Student: The target is the acyl carrier protein AcpA from Mycobacterium: MKEAINATIQRILRTDRGITANQVLVDDLGFDSLKLFQLITELEDEFDIAISFRDAQNIKTVGDVYTSVAVWFPETAKPAPLGKGTA

The starting nanobody is: EVQLVESGGGVVQPGGSLRLSCAASGFTLSDFDMYWYRQAAGIERELIAHIDPSGFTYYVDSVKGRFTISRDNSENTMYLQMNSLRAEDTGLYYCAKLEPVDEDGFLEVIWGQGTLVTVSS

Predicted starting complex, target first:
């Protein structure tokens, strides 16, 4: 999943640069509105999912992209450790 | 000690209604994206609905117009109102709190134990 997302980002940017979760799509990777729309559309097709307009508006980082896809495939998630979690 | 407890499941006829509850402890429910999932026999859990901290909601097409998420912040509880129930809605229903993807790219999920909904004639 992560690897497929990174490959899509790299293809849109025409780069072999490493992709990490903390990179900001606009400021660090140079995404504009058209590239963001292209990314969302290609991910929806690749994963057969629907990314809501609201979620798309809230995507800022590569990690946000991972989360927007991963919520559709919860069985790929690791369980949170006991007593851990955001308070 | 973050915990989620689902309740409100049961047996209902097609066309009927149920309201599921998701009681949260160890965190403030309204500060986070919260999700409902369901699992029919023999398949993986599927996303059905989502509410964000601002109160915006998302529904997958198969439940849109029939299911409604709400929450009661004073009770730290999320609800799923299910109307016009169909046989294909039968399954184990889970609420979930998803942690943002960590530095290694893994999603962490906090699950409840689930509540069973059976729609049968």
């Amino acid at each position: 999943m992560k690897e497929a997302i990174n490959a899509t980002i790299q293809r849109i940017l025409r780069t072999d640069r490493g992709i990490t979760a903390n990179q900001v799509l606009v400021d660090d990777l140079g995404f504009d509105s058209l590239k963001l729309f292209q990314l969302i559309t290609e991910l929806e097709d690749e994963f057969d999912i629907a990314i809501s307009f609201r979620d798309a508006q809230n995507i800022k980082t590569v990690g946000d992209v991972y989360t927007s896809v991963a919520v559709w495939f919860p069985e790929t998630a690791k369980p949170a450790p006991l007593g851990k979690g955001t308070a | 000690e973050v915990q989620l407890v689902e309740s409100g499941g049961g047996v209902v006829q097609p066309g009927g209604s149920l309201r599921l509850s998701c009681a949260a402890s160890g965190f403030t429910l309204s500060d986070f994206d919260m999700y409902w999932y369901r699992q029919a026999a023999g398949i993986e859990r599927e996303l059905i609905a989502h509410i964000d901290p601002s109160g915006f909601t998302y529904y997958v097409d198969s439940v849109k117009g029939r299911f409604t998420i709400s929450r009661d912040n004073s009770e730290n509880t999320m609800y799923l109102q299910m109307n016009s129930l169909r046989a294909e809605d039968t399954g184990l229903y889970y609420c979930a709190k998803l942690e943002p993807v960590d530095e290694d790219g893994f999603l962490e999920v906090i699950w409840g134990q689930g509540t069973l909904v059976t729609v049968s004639s």

Every structure and outcome here is a computed prediction, with no lab measurement behind it.

Is Y to E at position 35, numbering sequentially along the nanobody, a predicted upgrade for binding? This CDR1 tyrosine rests against target V71.

Tutor: No, it's predicted to be a large downgrade. The mutant has no reliable pose, but a charge probably suits that hydrophobic valine poorly.

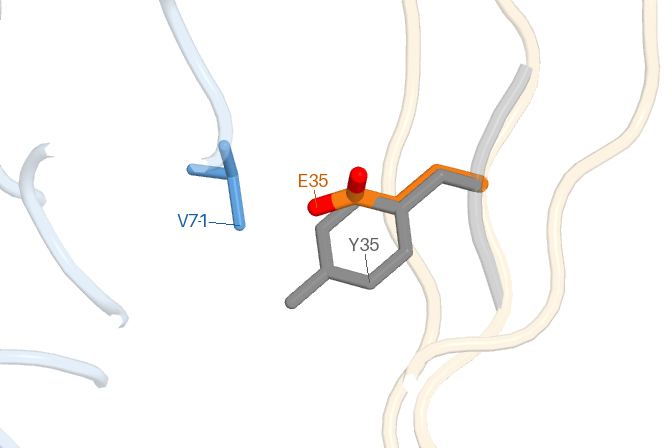
Y to E at position 35 overlaid on the earlier pose, with the old side chain gray, the new one orange and target V71 blue. Here and below, any dashes link polar atoms that lie close in one sampled model; only those that persist from model to model count as bonds in the text.

Student: Does E to L at position 99 with L to M at position 107 outperform the current lead? In CDR3, E99 grazes target T86, while L107 touches target A70 and A77 and pairs backbones with K78.

Tutor: No, they're predicted to perform alike. L99 only brushes target A80, and M107 keeps leucine's contacts, suggesting a similar hydrophobic fit.

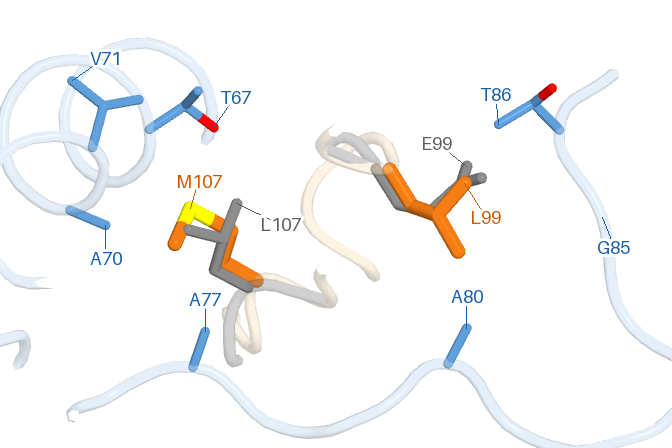
E to L at position 99 and L to M at position 107, with target A70, A77, A80 and T86.

Student: I only have budget for mutants that improve binding. Does L to D at position 107, beside those alanines, qualify?

Tutor: It doesn't; predicted binding goes down. No dependable pose emerges, though burying a carboxylate against methyl groups is likely costly.

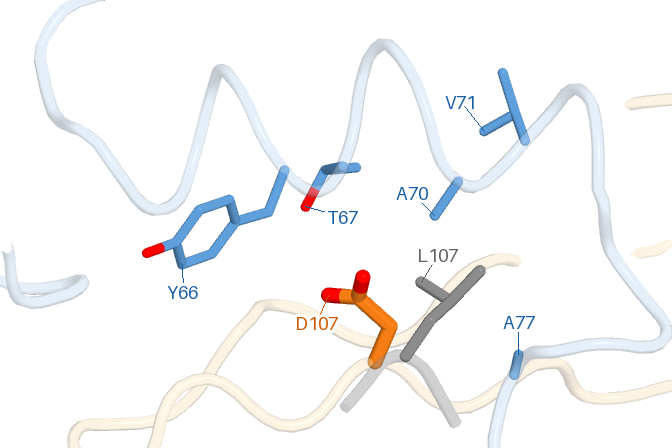
L to D at position 107, with target A70 and A77.

Student: Does F to M at position 56 with E to R at position 108 hurt binding? F56 in CDR2 lies against target R54, and E108 forms a salt bridge with target K78.

Tutor: No, predicted binding is essentially unchanged. M56 still meets R54, while R108 puts a positive charge against K78. New contacts with the target's tail, G85 to A87, may offset the repulsion.

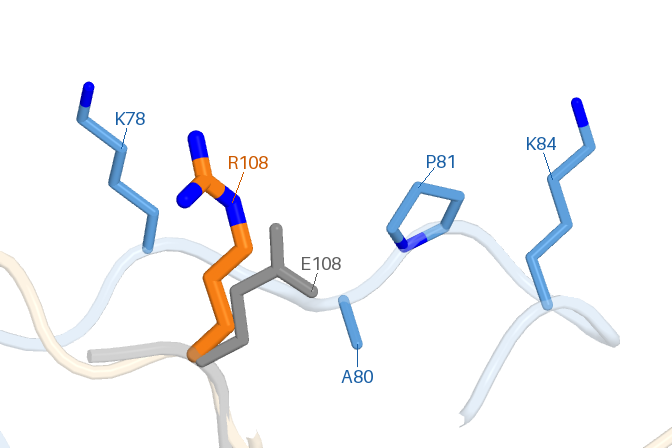
E to R at position 108, with target K78 and A80.

Student: Is V to M at position 109 an upgrade? This CDR3 valine makes a backbone hydrogen bond with target K78.

Tutor: No, it's a sideways move in the predictions. The pose shifts and M109 merely skims target A80, but binder S54 gains a hydrogen bond to target R54, perhaps compensating.

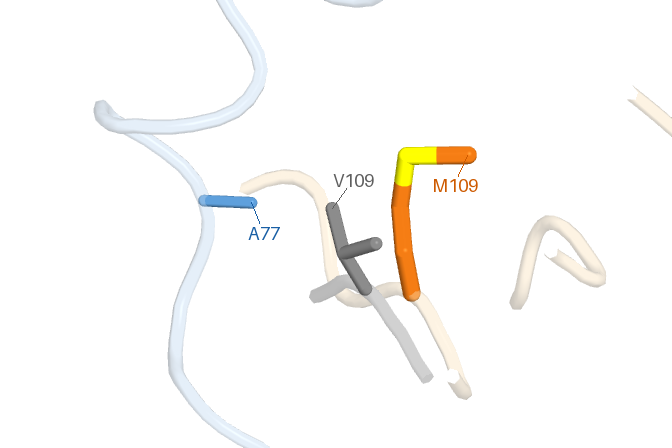
V to M at position 109, with target A77.

Student: Does F to D at position 106 with V to F at position 109 outperform the current lead? Both old residues contact target K78.

Tutor: Yes, it's predicted to outperform, and it becomes the current lead. In a shifted pose, D106 forms a salt bridge with target K2, and F109 settles against target P74 and A77. Either the charge pairing or the hydrophobic packing could explain the gain.

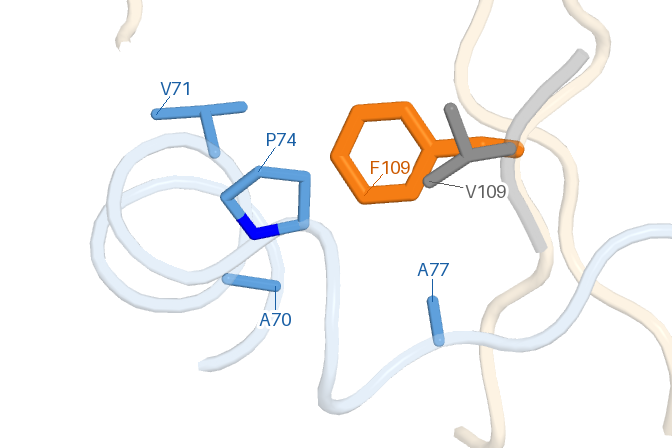
V to F at position 109, with target P74 and A77.

Student: Does E to T at position 108 qualify for my budget? E108 now leans on target K78 without a salt bridge.

Tutor: It qualifies; predicted binding goes up, and T108 is carried forward. It touches target A80, while binder V101 reaches target G63, D102 bridges to target K78, and L107 regains target A70. The shorter, neutral side chain may let CDR3 seat better.

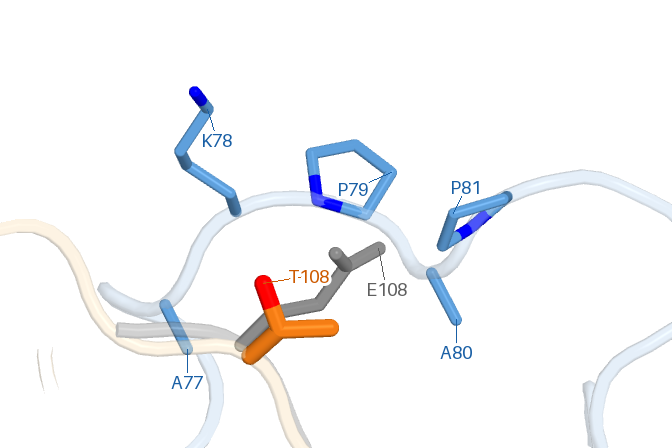
E to T at position 108, with target K78 and A80.

Student: Does L to F at position 107 with T to E at position 108 hurt? L107 now sits against target Y66, T67 and A70, and T108 against A80.

Tutor: Yes, it hurts predicted binding badly. F107 keeps only A70 and loses the backbone bond to target K78, and E108 makes little contact. Undoing the threonine gain probably contributes, and the rigid ring may fit poorly too.

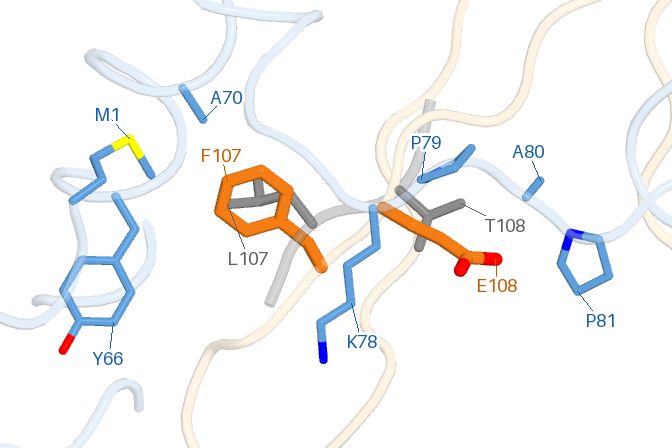
L to F at position 107 and T to E at position 108, with target Y66, A70, K78 and A80.

Student: Is G to Y at position 105 with L to M at position 107 an upgrade? G105 lightly touches target K2, A21 and Y66, and L107 lies along the target helix from Y66 to A70.

Tutor: No, it's a predicted downgrade. Y105 presses on target A21, G63 and Y66, but M107 retains only its backbone bond to target K78. The lost packing may outweigh the new.

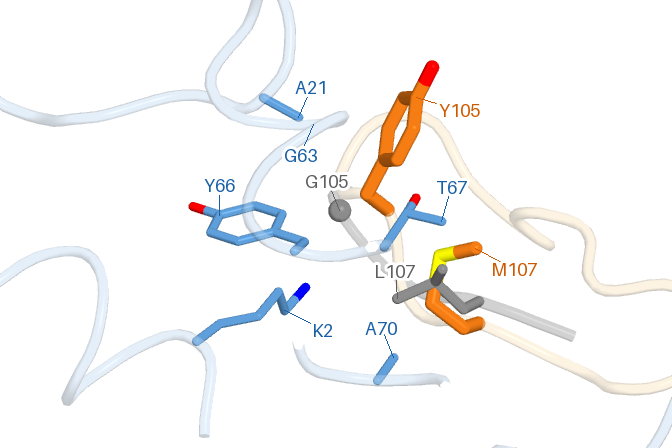
G to Y at position 105 and L to M at position 107, with target A21, G63, Y66 and A70.

Student: Does D to S at position 102 outperform the current lead? D102 has that salt bridge with target K78.

Tutor: No, it's predicted to underperform. S102 finds no lasting partner, and binder L107 loses target A70. The charge may help hold CDR3 in place.

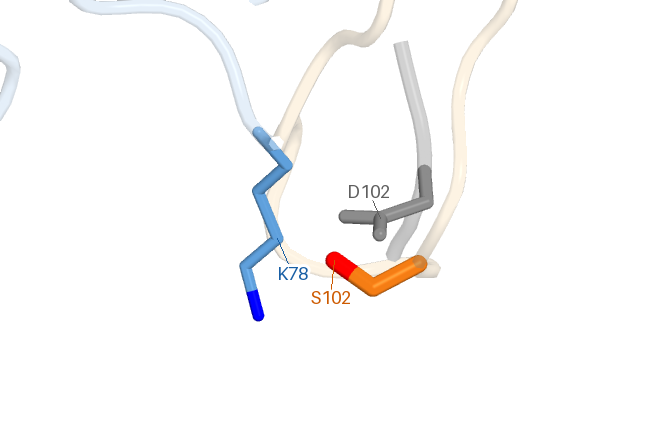
D to S at position 102, with target K78.

Student: Does F to V at position 56 with I to T at position 110 earn a place in my budget? F56 touches target R54, and I110 touches target K84.

Tutor: It doesn't; predicted binding goes down. V56 still reaches R54, while T110 has no stable contact. Both replacements remove hydrophobic surface, so either could be responsible.

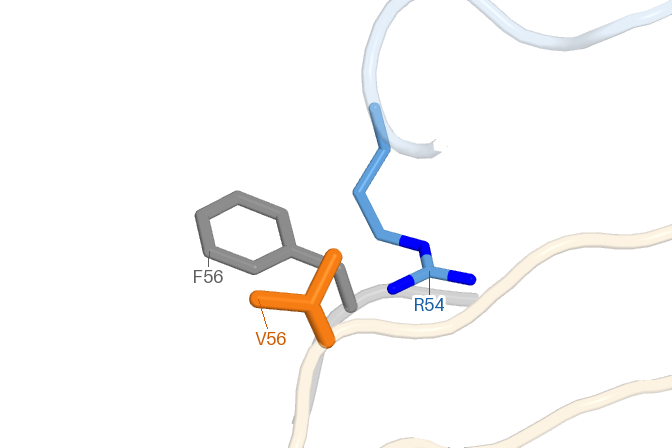
F to V at position 56, with target R54.

Student: Does G to Y at position 105 hurt by itself, given how lightly glycine touches target K2, A21 and Y66?

Tutor: Yes, it hurts predicted binding. Y105 again meets target A21, G63 and Y66, but binder V101 loses G63 and L107 loses target T67. The ring may crowd its neighbors, or the loop may need glycine's flexibility.

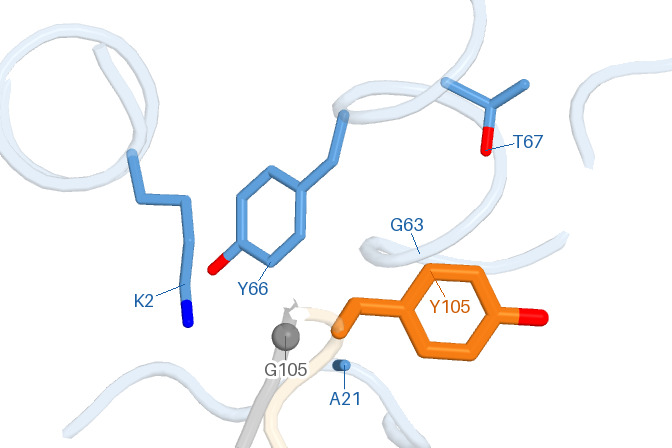
G to Y at position 105, with target A21, G63 and Y66.

Student: Is F to I at position 56 with T to Y at position 108 an upgrade? The old residues touch target R54 and A80, respectively.

Tutor: No, it's modelled as a sideways move. I56 keeps R54, and Y108 stretches along target K78 to P81. Binder D102 loses its salt bridge, which may cancel the added packing.

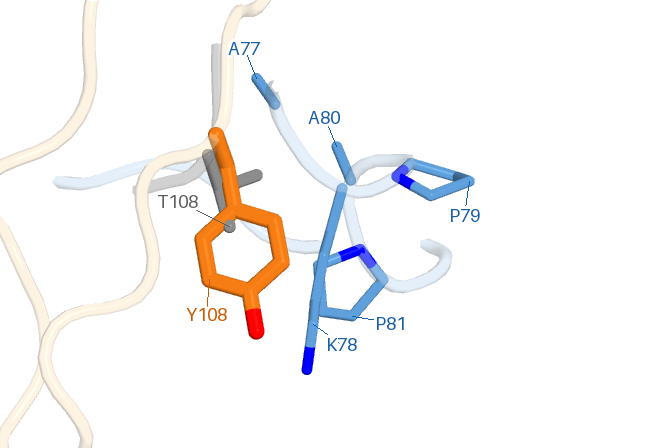
T to Y at position 108, with target K78, P79, A80 and P81.

Student: Does H to Y at position 50 with V to Y at position 101 outperform the current lead? H50 in CDR2 hardly reaches target D55, and V101 rests on target G63.

Tutor: No, they're expected to perform alike. Y50 hydrogen bonds to target S52, while Y101 contacts target A21, G63 and D64 and hydrogen bonds to T61. These contacts don't explain the lack of gain.

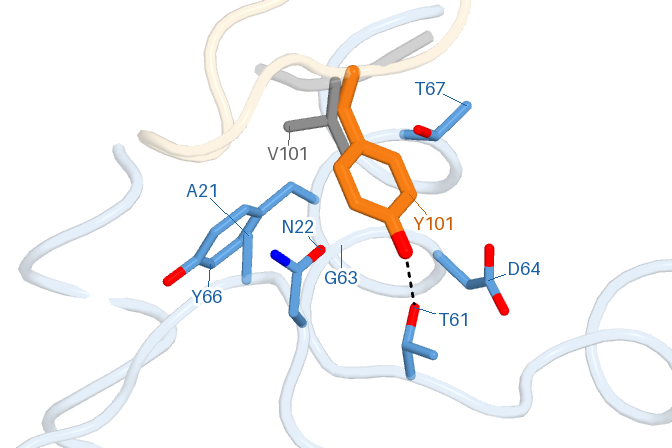
V to Y at position 101, with target A21, T61, G63 and D64.

Student: Does Y to N at position 35 with I to M at position 110 qualify for my budget? Y35 covers target V71, and I110 meets target K84.

Tutor: It doesn't; predicted binding falls sharply. N35 scarcely reaches V71, and M110 holds no contact. Given the earlier glutamate result, losing the tyrosine is the likelier cause, though M110 may contribute.

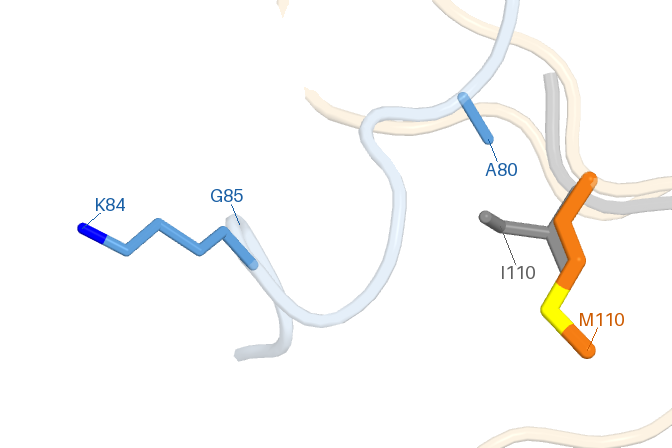
I to M at position 110, with target A80, K84 and G85.

Student: Does V to I at position 101 with F to V at position 109 hurt? V101 touches target G63, and F109 touches target V71, P74 and A77.

Tutor: No, it's predicted to help, and this becomes the current lead. I101 adds target Y66, the restored V109 keeps A77, and binder E1, V2 and F27 pick up the target's tail. Isoleucine's reach may help, or valine may leave the tail room to settle.

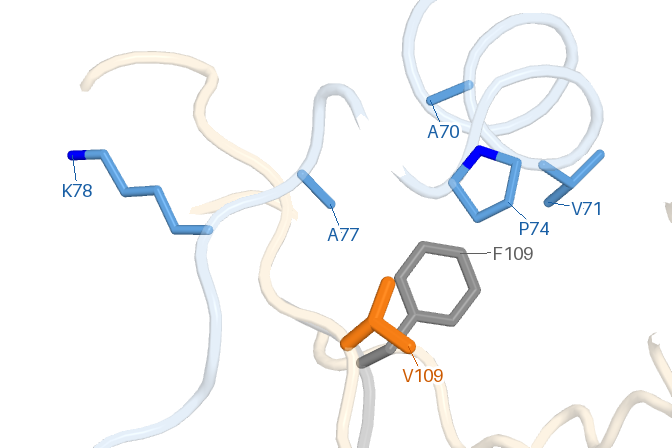
F to V at position 109, with target V71, P74 and A77.

Student: Is F to D at position 32 an upgrade? This CDR1 ring lies against target T86 and A87.

Tutor: No, it's a predicted downgrade. D32 has no persistent contact, and binder E1, V2 and F27 lose the tail too, suggesting that the ring helps anchor it.

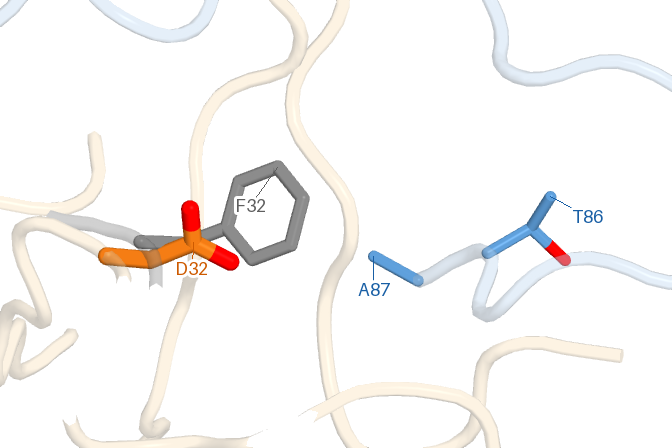
F to D at position 32, with target T86 and A87.

Student: Which design comes out best overall?

Tutor: The current lead, carrying V to I at position 101, F to D at position 106 and E to T at position 108: EVQLVESGGGVVQPGGSLRLSCAASGFTLSDFDMYWYRQAAGIERELIAHIDPSGFTYYVDSVKGRFTISRDNSENTMYLQMNSLRAEDTGLYYCAKLEPIDEDGDLTVIWGQGTLVTVSS

It ranks far above the start in predicted binding, with moderate confidence in its interface.

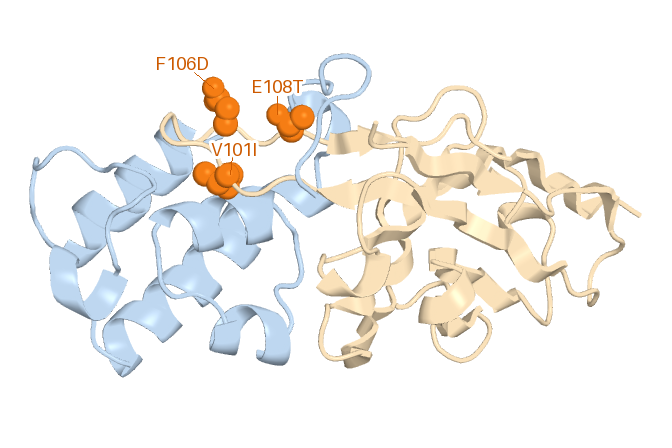
The final complex, with the target pale blue, the binder pale orange and side chains that differ from the start as orange spheres.

Student: What does this target want from a binder?

Tutor: The predictions favor hydrophobic cover for the target's helix: aromatic Y35 on V71, leucine at 107 on A70, and isoleucine at 101 by G63 and Y66. Along the target's loop and tail, they favor the backbone bond from binder L107 to K78, neutral threonine at 108 beside A80, and the F32 ring against T86 and A87.

Aspartates at binder positions 102 and 106 appear to suit target K78 and K2, although the D102 bridge is absent from the final model, and D106 and I101 each arrive with a second replacement. Binder Y37, L47, Y58 and W111 also pack around target W72 and P74, while R45 and D52 pair with target E75 and R54, but no mutant tests those positions.

The predictions argue against acidic residues at binder positions 32, 35 and 107, tyrosine in place of G105, and serine in place of D102. Extra contacts from a larger side chain are not enough to expect tighter binding.